Designing a nanobody against a bacterial HEAT repeat protein

How does a binder grip a helical surface where oily side chains lie right beside charged ones? This site on a bacterial HEAT repeat domain-containing protein mixes methionine, isoleucine and leucine with aspartate, glutamate and arginine. A nanobody must cover the nonpolar groups while leaving the charges either a partner or access to water.

The target sequence: MINSAEEFVLLRTSEARNEYIRAAHEEAPDIVWMDIISRFPEMREWVARNRTVPLNILEILARDMNESVRATVASKRKLSPELFDLLSQDMSESVRERVACNKKVPAHILKRLANDPVRFVREAALKRMENY

The starting nanobody: QVQLQESGGGLVQAGGSLRLSCAASGSRFRPLVMGWYRQAPGKEREFVAGIIGGDFTYYADSVKGRFTISRDNDTVYLQMNSLKPEDTAVYYCAAALYGIDFAPSELDYWGQGTQVTVSS

Here is the predicted structure of the unmutated complex.
Amino acid sequence: MINSAEEFVLLRTSEARNEYIRAAHEEAPDIVWMDIISRFPEMREWVARNRTVPLNILEILARDMNESVRATVASKRKLSPELFDLLSQDMSESVRERVACNKKVPAHILKRLANDPVRFVREAALKRMENY
Amino acid sequence: QVQLQESGGGLVQAGGSLRLSCAASGSRFRPLVMGWYRQAPGKEREFVAGIIGGDFTYYADSVKGRFTISRDNDTVYLQMNSLKPEDTAVYYCAAALYGIDFAPSELDYWGQGTQVTVSS
Repeated sequence: MINSAEEFVLLRTSEARNEYIRAAHEEAPDIVWMDIISRFPEMREWVARNRTVPLNILEILARDMNESVRATVASKRKLSPELFDLLSQDMSESVRERVACNKKVPAHILKRLANDPVRFVREAALKRMENY
Repeated sequence: QVQLQESGGGLVQAGGSLRLSCAASGSRFRPLVMGWYRQAPGKEREFVAGIIGGDFTYYADSVKGRFTISRDNDTVYLQMNSLKPEDTAVYYCAAALYGIDFAPSELDYWGQGTQVTVSS
């Protein structure tokens, strides 16, 4: 278990592979996740990539001002229907494309994205529908 | 667009309690951040208390231990105990759909305010 924001940063920035792996797979208390995203904005993408990060933290990161952070959230397979709905309507076409490519995207959202105003979002959605 | 409606203000004696509420409407998605701010005459608007999501609460030092913020979906509450004359102000509800910053410039939506007056 990761027990502090400083520990997460050290593990994530380590040159040791086993420490990178710990940052990607270990749990942390909700308050530790919140502490990381408050104090270390550069780490928010890595918080989102952690396989154990809880849905309430992903809900915060889905509304981050940085589209790269929101796009990382959009690629997570454990998103709620509400988060898929939110992210599929994101102002960033890159975020909407990530939703279209997500293996867990609900079918009705994928259909909506097939009519997106941006061509490469539509193409991503149509390609995903071929393999649905 | 988010619309915010405050209620629960009024006149109370020092040492008393009040509970403010603020209902958010008009957005498909609930605001990520909701907070309370106050402004006394001739002073700048200042942060009082805020909540991010449903779980993460924050307080100005001047109100810690006396005020409690809580949230039920789109409605935020401020329980104000042990009120002092220096708590007298117009209290504003504010909200943002994105970001986690409580600086007033980062809040997109504001209520019209409710007066709280604490008499000695």

Every structure and outcome here comes from computation, and no affinity has been measured. Numbering is sequential along each chain and follows no antibody scheme. Each mutant is made from the baseline, the best design so far, and compared with it.

G54R replaces the binder's Gly54, which lies in the second binding loop, CDR2, and has no steady contact with the target. Is the prediction better, worse or a tie? Far worse. The mutant cannot be placed confidently on the target, so no contacts explain the loss.

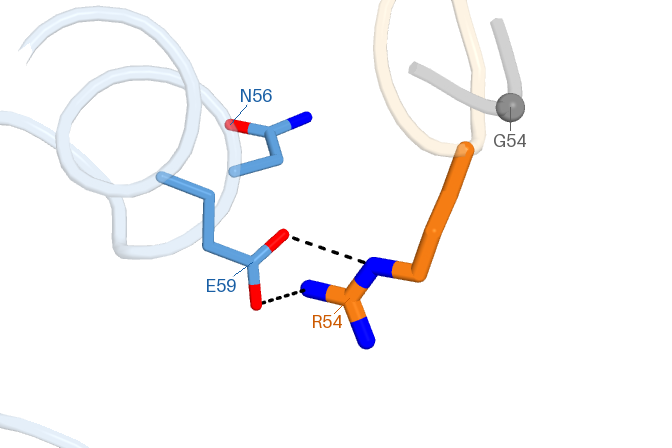
G54R near target Asn56 and Glu59, with the old side chain gray, the new one orange and the target's residues blue. Throughout, dashed lines are the polar contacts of just the one model drawn; the text goes by what most predictions agree on, which may be fewer bonds.

G54R now comes with Y58F, which removes the hydroxyl from a CDR2 tyrosine that grazes target Met34. How does the pair compare with the baseline in predicted affinity? It falls far short. The binding arrangement is uncertain, and since G54R does badly alone, this says little about Y58F.

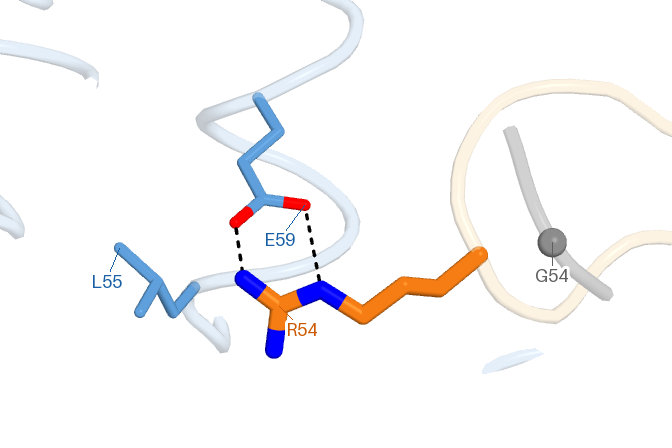
G54R with target Leu55 and Glu59.

L32F puts a ring in CDR1, where the binder's Leu32 rests against target Ile60 and Arg63. How is it expected to change affinity? It probably lowers it sharply. No reliable complex emerges; the rigid ring may be too large for the space that leucine fills.

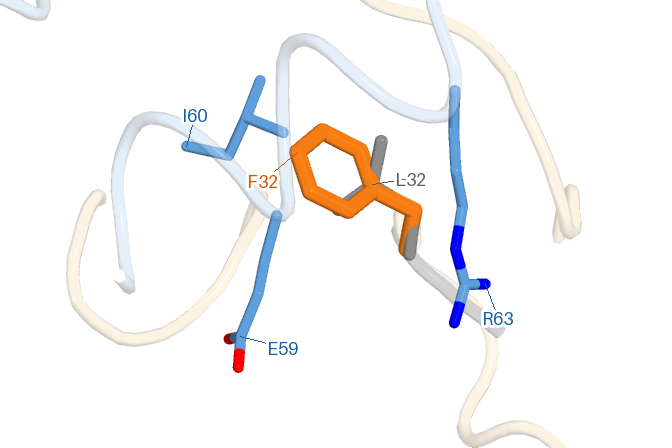
L32F laid onto the baseline's pose, with target Glu59, Ile60 and Arg63.

F56Y adds a hydroxyl to the CDR2 ring that lies against target Asp30, Met34, Ile57 and Ile60. Is the mutant predicted to bind more tightly or more loosely? Much more loosely, with no convincing placement. The hydroxyl may crowd this largely nonpolar patch, or lose its water without gaining a partner.

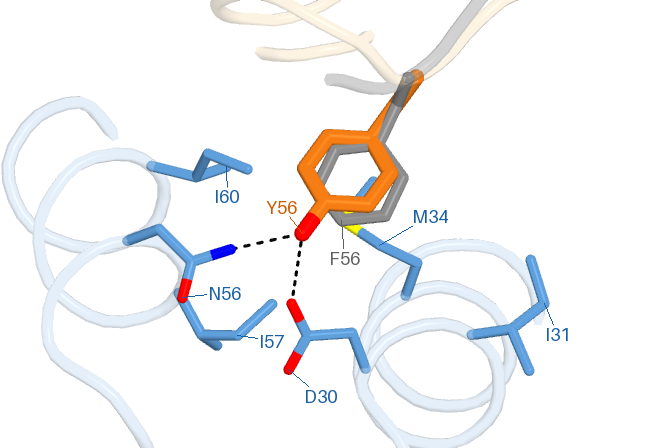
F56Y among target Asp30, Ile31, Met34, Asn56, Ile57 and Ile60.

Y98N puts a small amide in CDR3, where the binder's Tyr98 leans on target Arg63. Does this raise, lower or preserve predicted binding? It lowers it greatly, leaving the pose in doubt. Aromatic rings pack well against arginine, and asparagine probably offers too little surface.

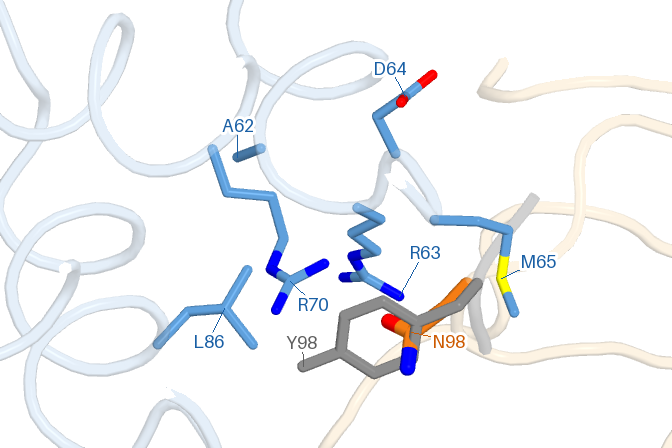
Y98N laid onto the baseline's pose, with target residues including Arg63 and Arg70.

P31L replaces a CDR1 proline that brushes target Arg63, while D55S replaces a CDR2 aspartate hydrogen-bonded to target Asn56. What is the expected outcome? Binding is probably about unchanged, and the baseline stays. Neither new residue makes steady contact, and the binder's Leu97 loses its backbone hydrogen bond to target Arg63. Both bonds seem dispensable, unless something offsets their loss.

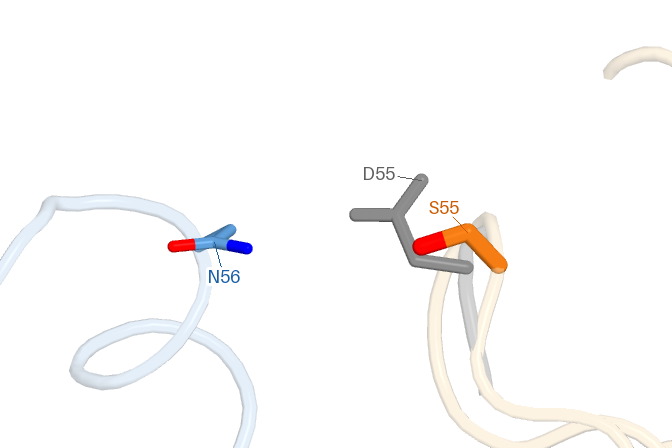
D55S beside target Asn56.

Y98Q puts a longer amide in place of the binder tyrosine lying on target Arg63. Is the computed result better, worse or a tie? Far worse, with no dependable pose. Glutamine's extra reach is no remedy, which suggests that the broad ring matters.

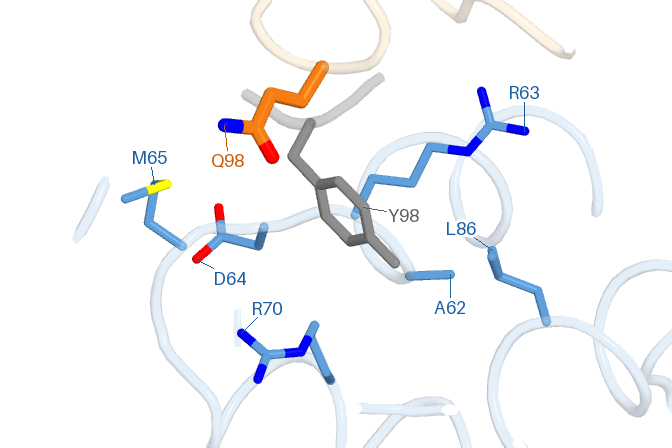
Y98Q with target residues including Arg63, Met65 and Arg70.

P31L again replaces the proline grazing target Arg63, now alongside D101S, at a CDR3 aspartate with no steady target contact. How does the predicted affinity compare? The mutant outperforms the baseline, and both changes carry forward. Neither new residue touches the target steadily, and the backbone bond from binder Leu97 to target Arg63 is lost, so contacts do not explain the gain. The earlier tie involving P31L hints at a role for D101S, but neither change is tested alone.

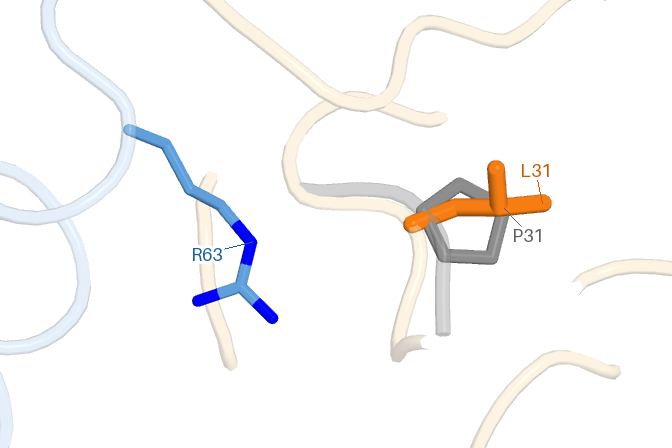
P31L beside target Arg63.

F29Y adds a hydroxyl to the CDR1 ring that sits against target Asp85 and Leu86. How does it change modelled affinity? It probably leaves it about the same, and the change is not kept. The tyrosine retains that packing, reaches target Glu82 and hydrogen-bonds to target Asp85 and Gln89, while binder Leu97 regains its backbone bond. The new bonds may only repay the cost of displacing water.

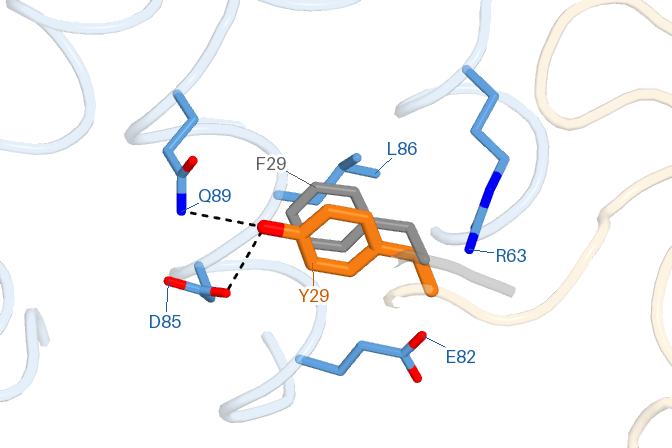
F29Y with target Arg63, Glu82, Asp85, Leu86 and Gln89.

I52F enlarges a CDR2 isoleucine nestled against target Met34 and Ile60. Is binding expected to be tighter or looser? Far looser, and the complex cannot be modelled with confidence. Both side chains are hydrophobic, so size or shape is the likely problem.

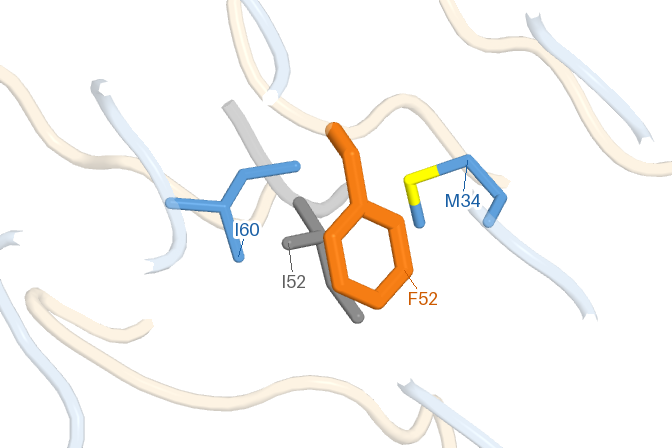
I52F with target Met34 and Ile60.

R28K swaps one positive side chain for another in CDR1, where the baseline's Arg28 hydrogen-bonds to target Gln89. Does this raise, lower or preserve computed binding? It raises it, and R28K joins the baseline. Lysine bonds to the same glutamine, so the contacts offer no clear reason.

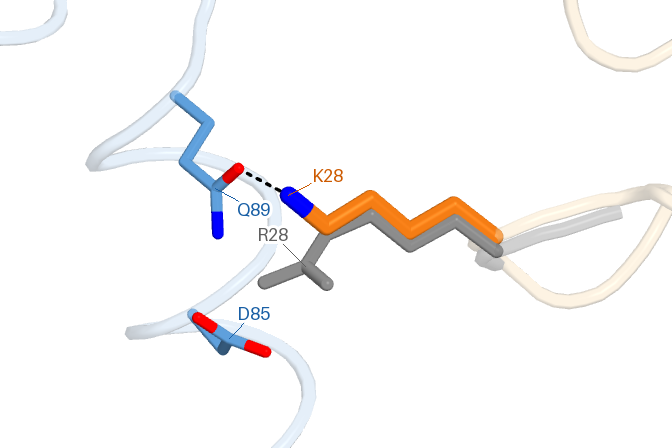
R28K with target Asp85 and Gln89.

Y58H replaces the tyrosine skimming target Met34, and I100F enlarges a CDR3 isoleucine resting on target Met34 and Ile37. What is the expected outcome? Probably much weaker binding. The histidine has no steady contact, while the phenylalanine keeps target Ile37 but trades Met34 for Arg44 and Ile60. Leaving the methionine less covered may be costly, though the two changes cannot be judged separately.

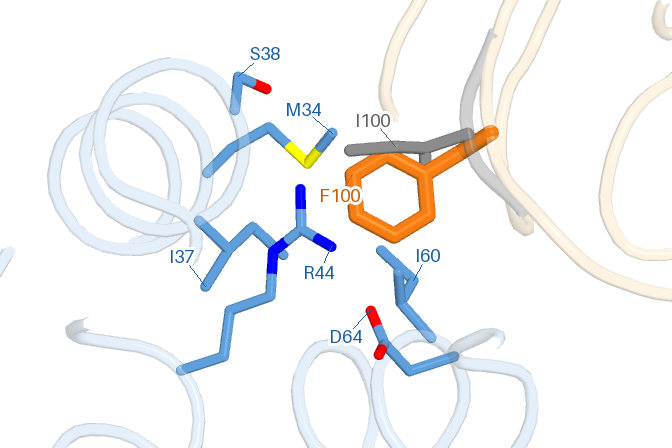
I100F with target residues including Met34, Ile37, Arg44 and Ile60.

L32Y replaces the leucine against target Ile60 and Arg63, while Y58F alters the tyrosine at the edge of target Met34. Is the prediction better, worse or a tie? Far worse, with no trustworthy placement. The L32F result makes the ring at binder position 32 a suspect, but this pair cannot settle it.

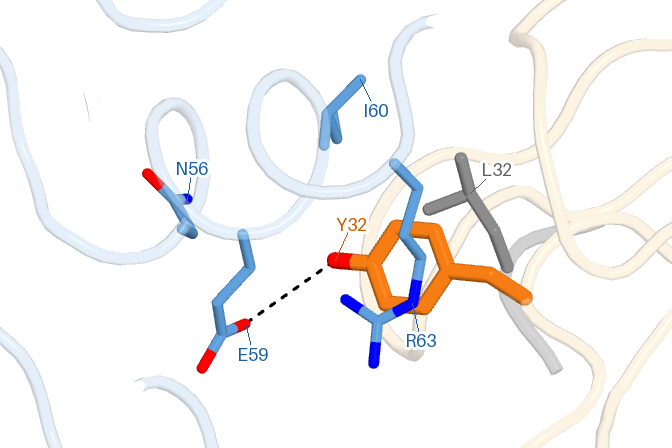
L32Y with target Asn56, Glu59, Ile60 and Arg63.

L32Y now comes alone, at the same contact with target Ile60 and Arg63. How does its predicted affinity compare with the baseline's? It falls far short, and the pose is again uncertain. This change is enough to cause a large loss, and both rings tried here probably overfill the space.

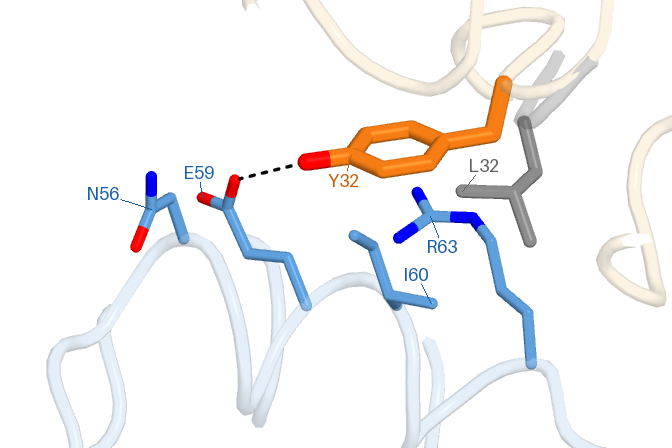
L32Y as a single change, near target Asn56, Glu59, Ile60 and Arg63.

I52F returns on the baseline carrying R28K, where the isoleucine still meets target Met34 and Ile60. How is it expected to change affinity? It probably lowers it steeply, again without a reliable complex. The repeat supports the idea of a snug fit around isoleucine.

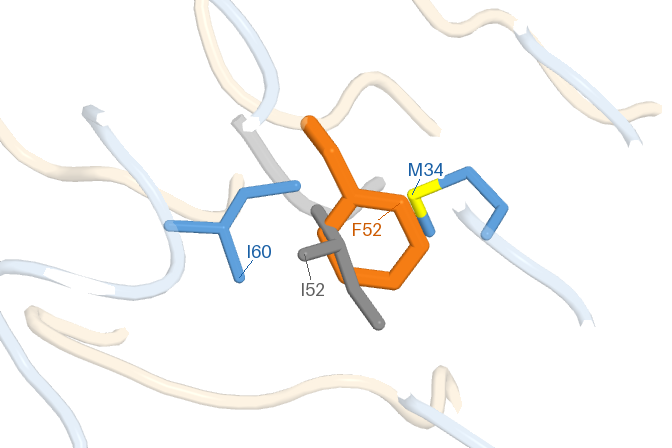
I52F beside target Met34 and Ile60.

G54R and D55S together replace neighbors in CDR2: a glycine with no steady contact and the aspartate bonded to target Asn56. Is this mutant predicted to bind more tightly or more loosely? More tightly, and it becomes the baseline. The binder's Arg54 forms a salt bridge with target Glu59, while its Ser55 makes no steady contact. The gain comes despite binder Arg30 now lying near the like charge of target Arg63.

Both earlier G54R mutants retain Asp55, which may compete for the arginine or sit poorly near target Glu59 as the bridge forms. However, this mutant also carries P31L, D101S and R28K, so the reversal cannot be assigned to D55S alone.

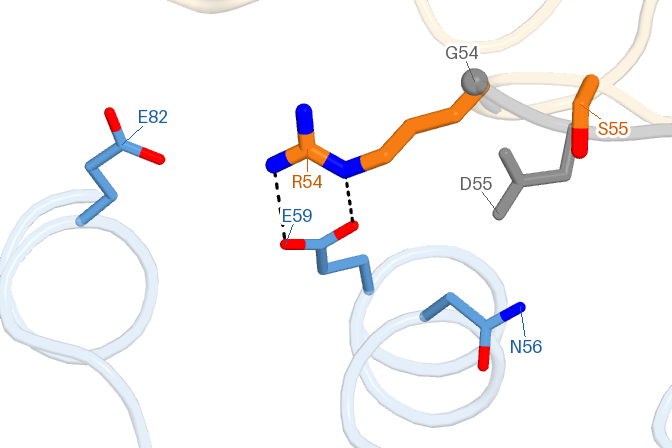
G54R and D55S with target Asn56, Glu59 and Glu82.

F29T removes the ring against target Asp85 and Leu86, and G99Y adds one to a CDR3 glycine whose backbone hydrogen-bonds to that of target Arg63. Does the pair raise, lower or preserve predicted binding? It lowers it greatly. The threonine makes no steady contact. The tyrosine lies against target Ile37 and Ser38, hydrogen-bonds to that serine and forms a backbone hydrogen bond with target Arg44.

The nanobody also shifts. Its Phe56 gains contact with target Asn56, and its Tyr98 with target Asp64 and Met65, but its Lys28 lets go of target Gln89, and its Arg30 loses bonds to target Glu59 and Arg63. Either change, or both, may displace CDR1 at a cost the new contacts cannot repay.

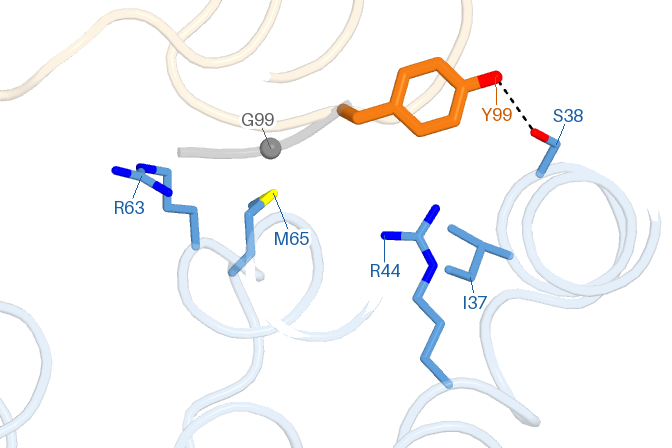
G99Y with target Ile37, Ser38, Arg44, Arg63 and Met65.

The best design carries R28K, P31L, G54R, D55S and D101S. Its interface is confidently modelled, and it is predicted to bind far better than the starting nanobody.

Its sequence: QVQLQESGGGLVQAGGSLRLSCAASGSKFRLLVMGWYRQAPGKEREFVAGIIGRSFTYYADSVKGRFTISRDNDTVYLQMNSLKPEDTAVYYCAAALYGISFAPSELDYWGQGTQVTVSS

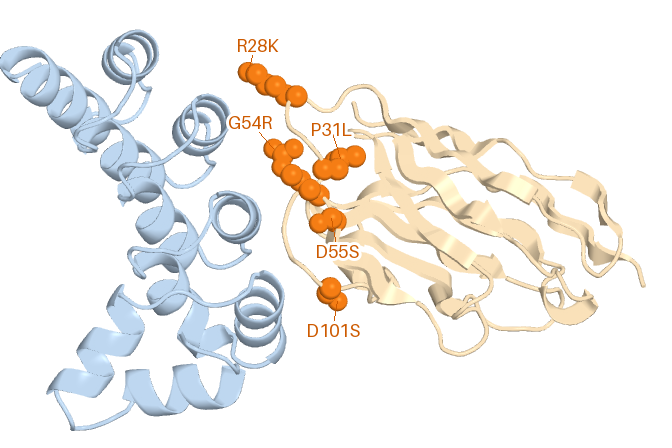
The whole final complex, with the target pale blue, the binder pale orange and the side chains that differ from the start as orange spheres.

The predictions favor a closely fitted hydrophobic center. The binder's Leu32, Ile52 and Phe56 surround target Ile60, with the latter two also covering target Met34, and binder Ile100 meets target Ile37. They favor aliphatic side chains at binder positions 32 and 52, and a ring without a hydroxyl at 56. Target Arg63 appears well served by the ring of binder Tyr98 and backbone bonds with binder Arg30 and Gly99. Against target Asp85 and Leu86, either phenylalanine or tyrosine suits binder position 29.

Around that center, the predictions favor binder Lys28 facing target Gln89, and Arg54 joining Arg30 at target Glu59. Arg54 is supported only in company with Ser55, and Leu31 and Ser101 as a pair. They argue against rings at binder positions 32 and 52, amides at 98, and the pairs Y58H with I100F and F29T with G99Y. Extra contacts alone are no assurance of better predicted binding.